# Designing a nanobody against a bacterial enamine/imine deaminase

This site on a bacterial enamine/imine deaminase poses a problem of mixed chemistry. A short, mostly helical stretch carries three aspartates, then three nonpolar residues, then an asparagine and a lysine. A binder must therefore face both kinds of charge and the hydrophobic surface between them.

The target sequence is: MKIINTVNAPKAIGPYTQAILVNNTLYVSGQLPVELESGTKLDDVYAATLKCLSYILEIVSAAGMTKTNIVKCNVYLKDLDDFAIMNKAYGEFFSDHKPARVAIEVSKLPKDVVVEIDCIAAI

The starting nanobody is: QVQLQESGGGLVQPGGSLRLSCAASGSGVSEYAFGWYRQPPGKQREWVATITRKGKAYYADSVKGRFAISRDNAKNTVYLQMNDLKPEDTAVYYCNAENMLPESWGQGTQVTVSS

A model of the two together, with the target as the first chain:
Amino acid sequence: MKIINTVNAPKAIGPYTQAILVNNTLYVSGQLPVELESGTKLDDVYAATLKCLSYILEIVSAAGMTKTNIVKCNVYLKDLDDFAIMNKAYGEFFSDHKPARVAIEVSKLPKDVVVEIDCIAAI
Amino acid sequence: QVQLQESGGGLVQPGGSLRLSCAASGSGVSEYAFGWYRQPPGKQREWVATITRKGKAYYADSVKGRFAISRDNAKNTVYLQMNDLKPEDTAVYYCNAENMLPESWGQGTQVTVSS
């Protein structure tokens, strides 16, 4: 078991880590669409989705994996009315790669953000 | 299945304005977000703007501040107000119900910006 950390994604604030690598499978904690320097949240769902995914990729890369090693994403939306916009940003980010996915509406997210995304990556 | 008919294109001088309309018909129109896309000559179709079911609007960077998307659910119509038009906005413009399966594209409406 290996703990993965990178300065290029938000620090873990609480009893969790950015990711854990076990038997060639990487479990990545939920990423919030906040700026590293200021902590300011992004309220534009398109930009927020890309930000979450960019942090996921930073963490995945720190574990020696690539975008195509991402096999599952869980997308949590504050408002499912934003699904089409999230989906557009998500599709732009992954291009030809299509991880398994869940996308659901939740009653509340940390920092009252509009989207949170976690993932599983594997070799 | 939603059917879409674009209209309102034309020839306009740089700096001019046009308003495109997209008439939507068929079952479930109110359940979709709608997008405007454009295909410039010799290029791939690109996203321009999206309006959600509840009326939130999103834009590609190249059109922010110049274009405005809106919808009138009573008329099942989506609009694209295009201001401060530039030669690079020349394209065939299409509307689409976002994430509809199967995907279908109509004939579009031609916008030409030239002096």

Every structure and binding effect described here is computed rather than measured. Numbering is sequential along each chain and follows no antibody scheme.

At the start, the binder's CDR2 loop meets the target's Asp79, Asp81, Asp82 and Ile85. Its CDR3 loop reaches target Phe83, Ala84 and Lys88, and its framework residues Tyr37 and Trp47 also contact that lysine. Each design is made from the best so far, called the parent, and its mutations are carried forward only if it improves on that parent.

1. Should K56S be avoided? Yes, predicted binding drops. The binder's Lys56 forms a salt bridge with target Asp82, and with serine there the complex cannot be modelled reliably. A short, neutral side chain probably cannot replace a long, positive one beside this carboxylate.

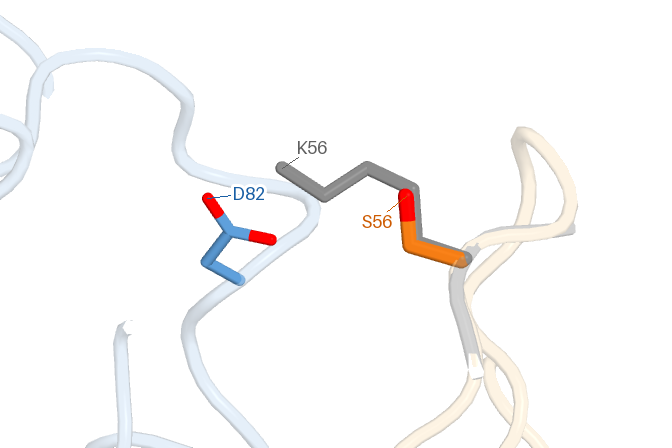
K56S is shown beside target Asp82, with the old side chain gray, the new one orange and the target's residues blue. Only one of the repeated predictions is pictured each time, with dashes for its possible hydrogen bonds; a bond that most other predictions lack is treated as absent in the text.

2. Which binds more strongly, T52K/Y58I or the parent? The parent is predicted to. Its Thr52 hydrogen-bonds to target Asp81, while its Tyr58 hydrogen-bonds to target Asp82 and rests against Ile85. The new design's placement is uncertain, and the effects of the two mutations cannot be separated.

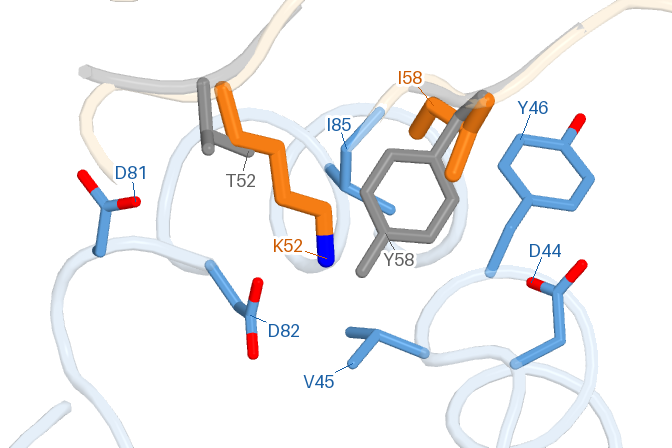
T52K/Y58I is laid onto the parent's pose, near target Tyr46, Asp81, Asp82 and Ile85.

3. Is K54R affinity-enhancing, affinity-reducing or affinity-neutral? It is computed to be about neutral, so Lys54 stays. Either binder residue forms a salt bridge with target Asp79, lies against Asp81 and makes a backbone hydrogen bond with it. The two positive side chains seem to do the same job here.

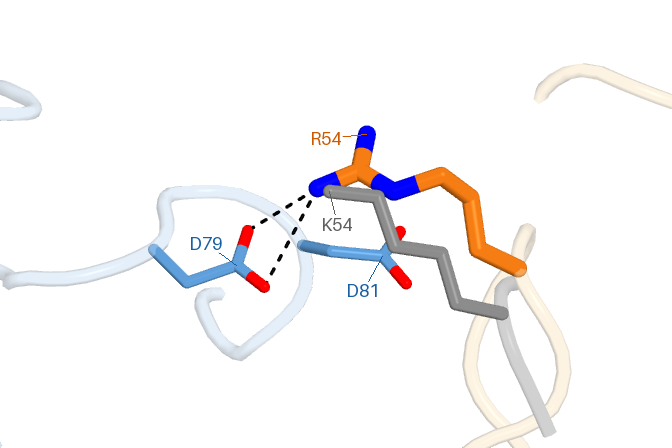
K54R is shown with target Asp79 and Asp81.

4. Does E98D make the nanobody a weaker binder? Yes, it is predicted to be weaker. The binder's Glu98, in CDR3, lies against target Ala84 and pairs with the charge of Lys88. The aspartate design has no dependable pose. Since it keeps the charge but is one methylene shorter, reach probably matters.

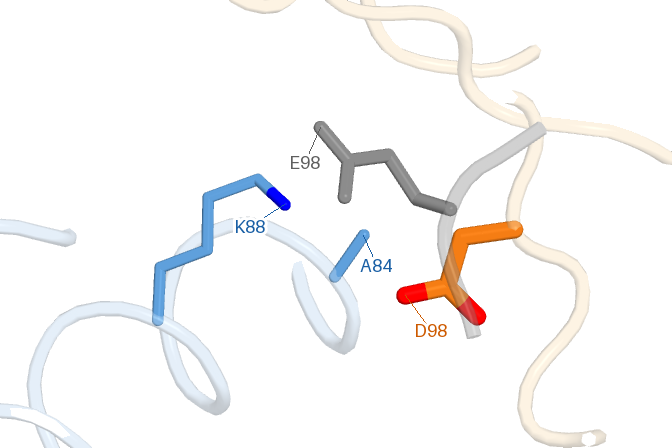
E98D is shown with target Ala84 and Lys88.

5. Does E98M hurt binding? Yes, modelled binding suffers, and again the binder cannot be placed with confidence. Methionine offers length and a nonpolar surface for target Ala84, but cannot form the salt bridge with Lys88. Together with E98D, this suggests that the position needs both length and negative charge.

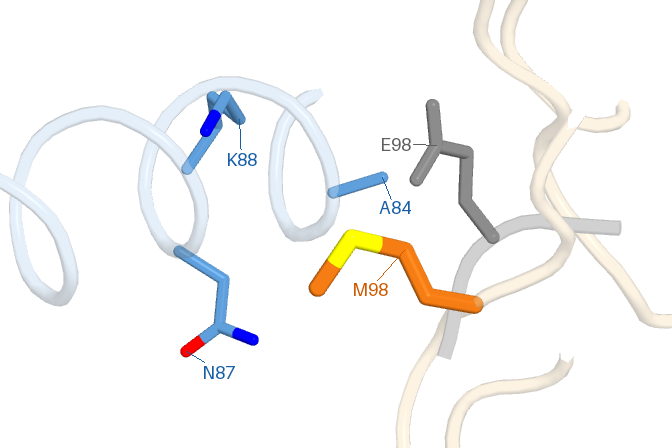
E98M is shown with target Ala84, Asn87 and Lys88.

6. Is N99D bad news for binding? No, the prediction is good news, and this design becomes the parent. In CDR3, the binder's Asn99 rests against target Phe83. Aspartate keeps that contact and adds a hydrogen bond to target Asn87, plausibly because a carboxylate is a strong acceptor and takes about the same space as the amide.

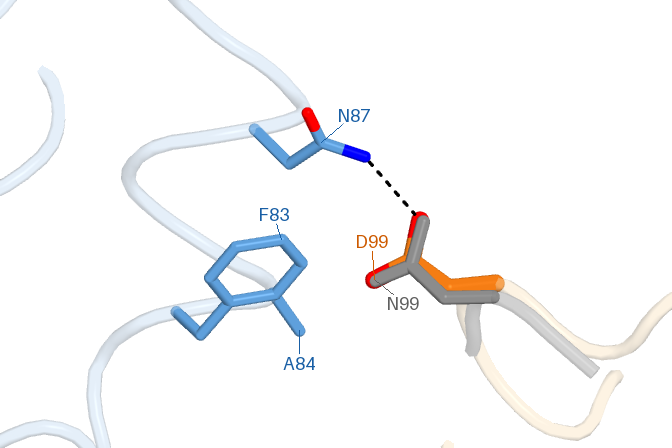
N99D is shown with target Phe83, Ala84 and Asn87.

7. Should T50A be avoided? Yes, binding is expected to fall. The binder's Thr50, in CDR2, sits against target Ile85, which alanine hardly reaches. Elsewhere, binder Lys64 gains a salt bridge with target Asp44, while binder Arg53 loses its backbone hydrogen bond with target Asp81. The gain apparently fails to cover the losses.

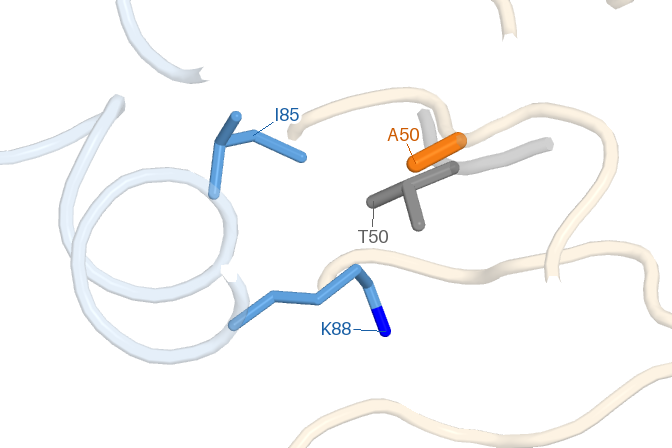
T50A is shown with target Ile85 and Lys88.

8. How does Y58A rank against the parent? It is predicted to bind far more strongly and becomes the parent, with N99D retained. Binder position 58 gives up its hydrogen bond to target Asp82 but still touches Ile85, and binder Arg53 loses its backbone bond with target Asp81. In return, the binder's Tyr37, Thr52 and Lys56 gain packing against the target's Lys88, Ile85 and Asp82, respectively. Removing the bulky ring may let the surfaces settle closer together.

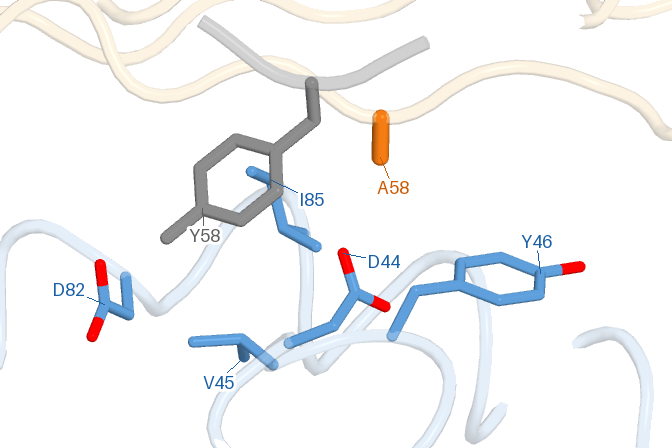
Y58A is shown with target Asp44, Val45, Tyr46, Asp82 and Ile85.

9. Does D99W enhance affinity, reduce it or leave it alone? It greatly reduces predicted affinity. Tryptophan still contacts target Phe83 but lacks the hydrogen bond to Asn87, while binder Thr50 gains contact with target Ala84. A large ring seems a poor substitute for a small polar group, even beside a phenylalanine.

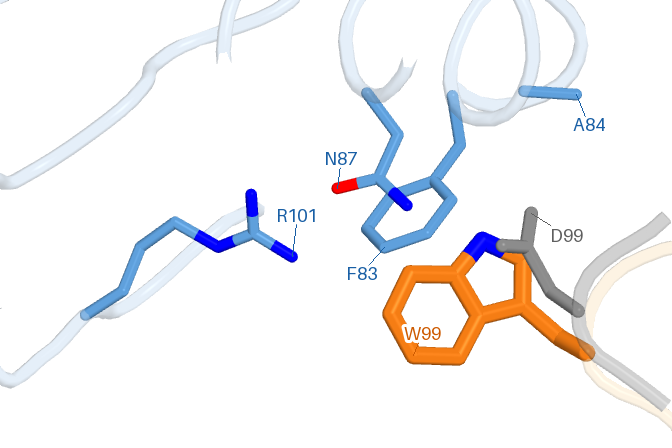
D99W is shown with target Phe83, Ala84, Asn87 and Arg101.

10. Does T50N weaken the binder? Yes, it is modelled as far weaker, with no trustworthy pose. In this parent, binder Thr50 only grazes target Ala84, Ile85 and Lys88, so its contacts do not explain so large a loss. Asparagine's larger, more polar group may fit badly beside the nonpolar patch.

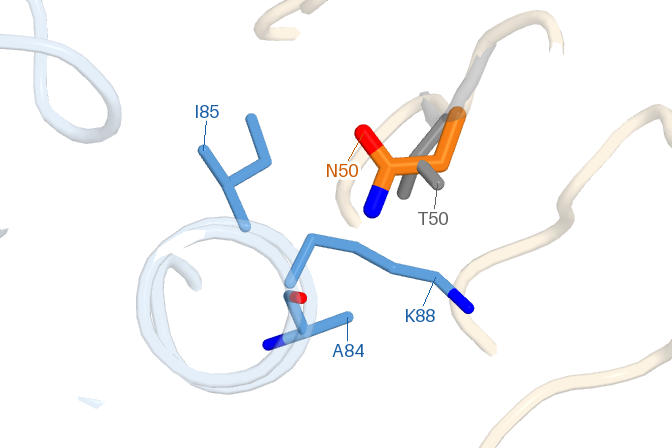
T50N is laid onto the parent's pose, near target Ala84, Ile85 and Lys88.

11. Does A33F/D99F hurt binding? Yes, predicted binding falls sharply. In CDR1, binder Ala33 scarcely reaches target Ala84, whereas phenylalanine lies against Asp81, Phe83 and Ala84. Binder Phe99, however, loses the hold on target Phe83 and Asn87. The binder's Thr50 and Arg53 gain contacts, while its Tyr37 and Glu98 lose packing. Given D99W, position 99 is a likely contributor, but A33F is not tested alone.

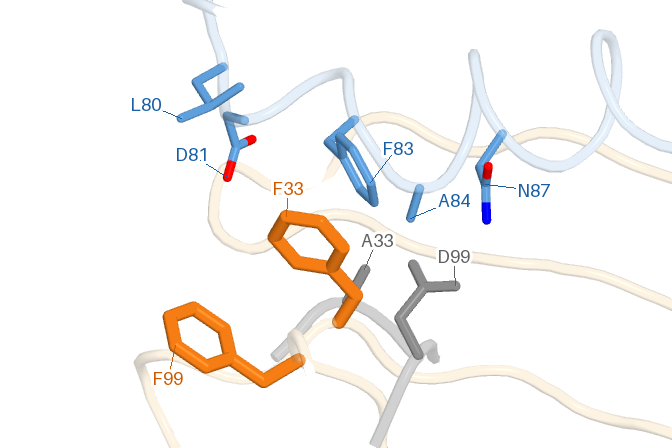
A33F/D99F is shown with target Asp81, Phe83, Ala84 and Asn87.

12. Is K54S/D99Y bad news for binding? Yes, computed binding is much weaker. Binder Ser54 hydrogen-bonds to target Asp81 but lacks lysine's salt bridge with Asp79. Binder Tyr99 only brushes target Phe83 and makes no bond to Asn87. Smaller shifts occur around target Asp81 and Ala84. Each mutation removes a polar interaction, so either or both could be responsible.

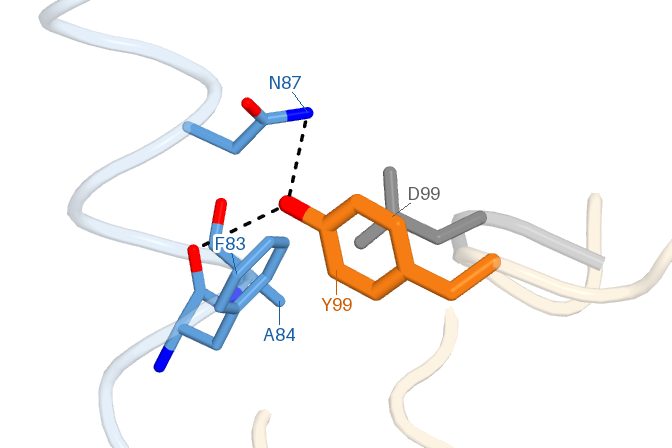
D99Y is shown with target Phe83, Ala84 and Asn87.

13. Should F34L/K56R be avoided? No, it boosts predicted binding, and both mutations join Y58A and N99D in the parent. Binder Lys56 pairs only with target Asp82 and also touches Ile85. Arginine gives up Ile85 but forms salt bridges with target Asp79, Asp81 and Asp82. Binder Arg53 trades its salt bridge with Asp81 for a backbone hydrogen bond, and binder Tyr37 loses packing against target Lys88. Arginine's broad guanidinium group plausibly suits the clustered carboxylates. Binder position 34, in CDR1, makes no lasting target contact before or after, but an indirect contribution cannot be excluded.

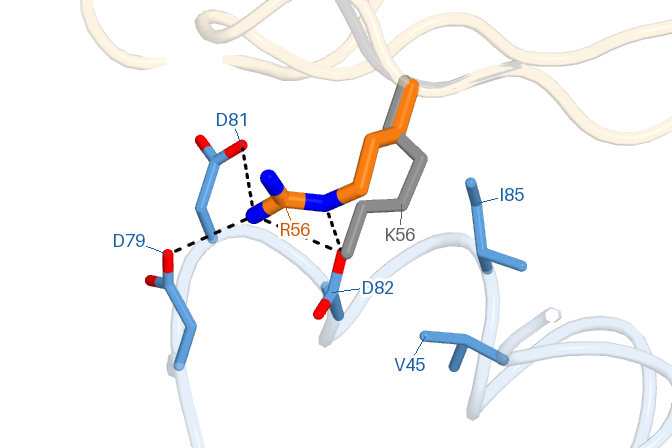
K56R is shown with target Asp79, Asp81, Asp82 and Ile85.

14. Which binds more strongly, T52S or the parent? Neither; the predictions look about equivalent, so Thr52 stays. Serine keeps the hydrogen bond and packing with target Asp81 but loses touch with Ile85, while binder Arg53 regains its salt bridge with Asp81. Threonine's methyl group appears dispensable.

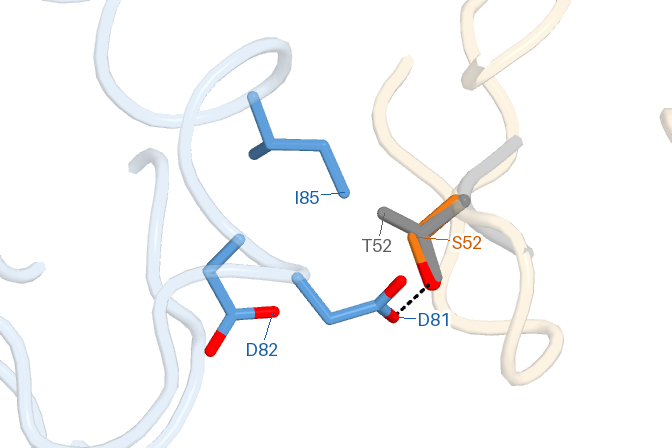
T52S is shown with target Asp81, Asp82 and Ile85.

15. Is A57Y affinity-enhancing, affinity-reducing or affinity-neutral? It is predicted to reduce affinity. Binder Ala57, in CDR2, only skims target Asp44 and Ile85. Tyrosine likewise makes just a glancing contact with Ile85, and binder Arg53 regains its salt bridge with target Asp81. These contacts do not explain the loss.

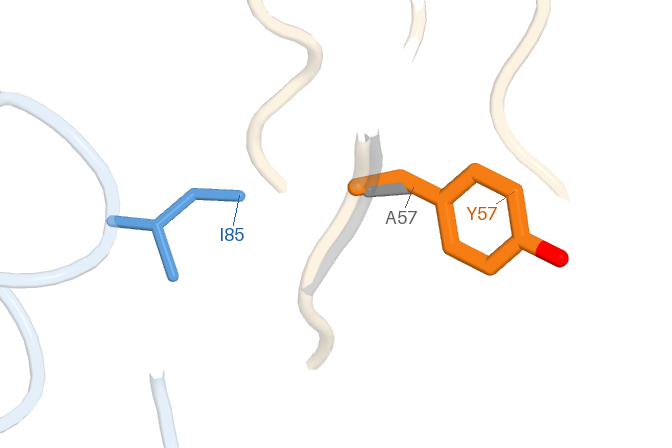
A57Y is shown with target Ile85.

16. Does T50N/T52H make a weaker binder? Yes, it is expected to be far weaker, and its position on the target is unclear. The parent's Thr50 touches the target only lightly, but its Thr52 hydrogen-bonds to target Asp81 and nestles against Asp81 and Ile85. T50N alone is very damaging in an earlier parent, so histidine's share is unknown.

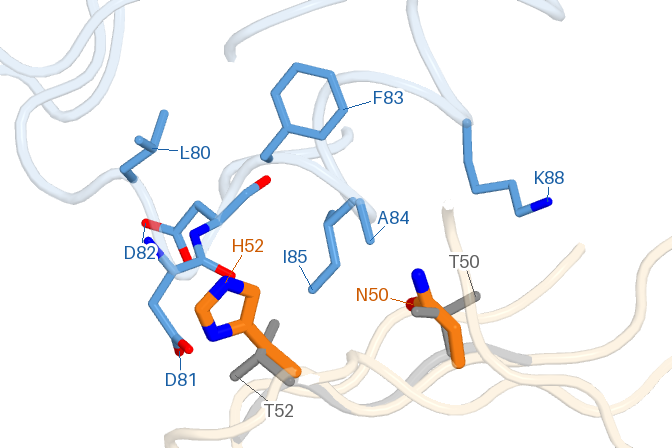
T50N/T52H is laid onto the parent's pose, near target Asp81, Ala84, Ile85 and Lys88.

17. Does E98R hurt binding? Yes, the predicted loss is large, and no reliable complex emerges. The mutation replaces the carboxylate that pairs with target Lys88 by a bulkier, positive group. Repulsion is a likely cause, consistent with the milder losses from shortening or neutralising this side chain.

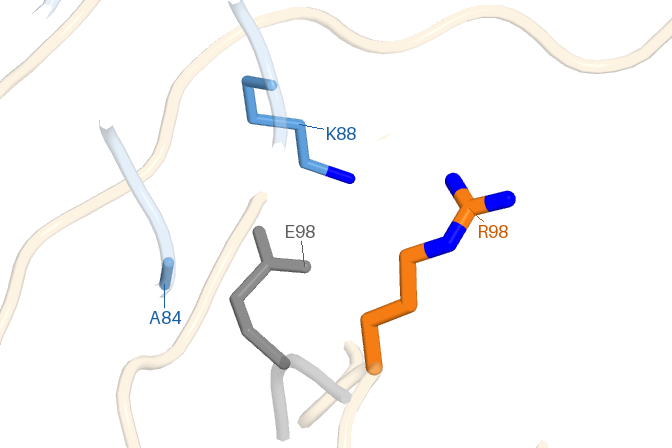
E98R is laid onto the parent's pose, near target Ala84 and Lys88.

18. Is T52R bad news for binding? Yes, modelled binding is far weaker, and the pose is uncertain. Although the target's aspartates are close, binder Thr52 already lies against target Asp81 and Ile85, probably leaving little room for arginine. A size limit fits the tolerance of serine and the poor showing of the designs containing lysine or histidine here.

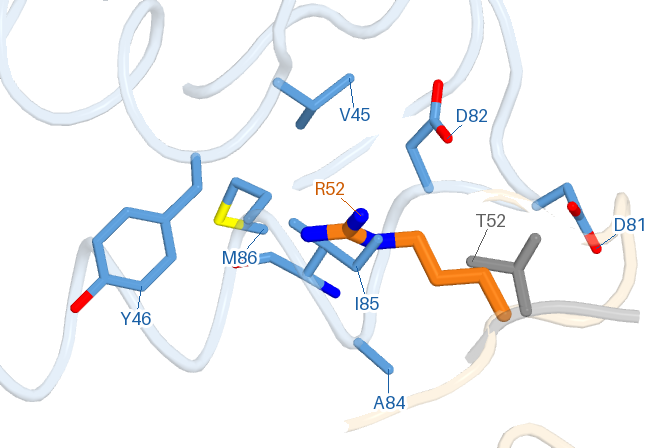
T52R is laid onto the parent's pose, near target Asp81, Asp82, Ala84 and Ile85.

The best overall is design 13, which carries F34L/K56R/Y58A/N99D. It is predicted to bind far better than the starting nanobody, and its interface is modelled with confidence.

Its sequence is: QVQLQESGGGLVQPGGSLRLSCAASGSGVSEYALGWYRQPPGKQREWVATITRKGRAAYADSVKGRFAISRDNAKNTVYLQMNDLKPEDTAVYYCNAEDMLPESWGQGTQVTVSS

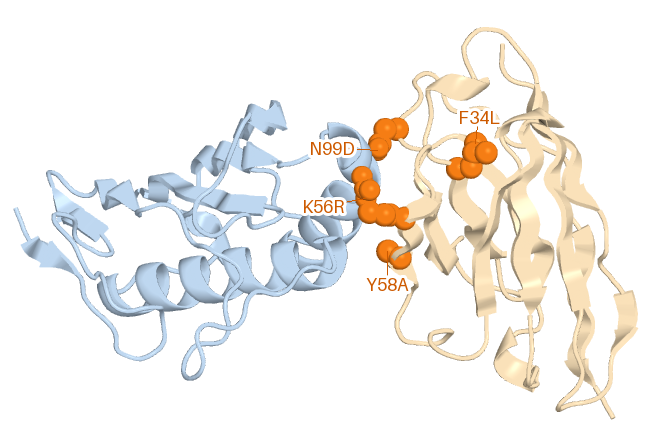
The final complex is shown with the target pale blue, the binder pale orange and the side chains of F34L/K56R/Y58A/N99D as orange spheres.

Against this target, the predictions favor positive CDR2 side chains facing the target's Asp79, Asp81 and Asp82. Lysine or arginine serves at binder position 54. At 56, arginine reaches all three aspartates, although its benefit is seen only alongside F34L. Around target Ile85, they favor small binder residues: threonine at 50, threonine or serine at 52, and alanine at 58, which also rests against target Tyr46 in the final complex.

In CDR3 they favor acidic side chains, with binder Glu98 reaching target Lys88 and binder Asp99 meeting target Phe83 and Asn87. The binder's Tyr37, Trp47 and Arg53 complete the interface, though no alternatives are tested there. The predictions argue against serine at binder position 56, alanine or asparagine at 50, bulky residues at 52, tyrosine at 57 or 58, aromatic rings at 99, and shortening, neutralising or reversing the charge of Glu98.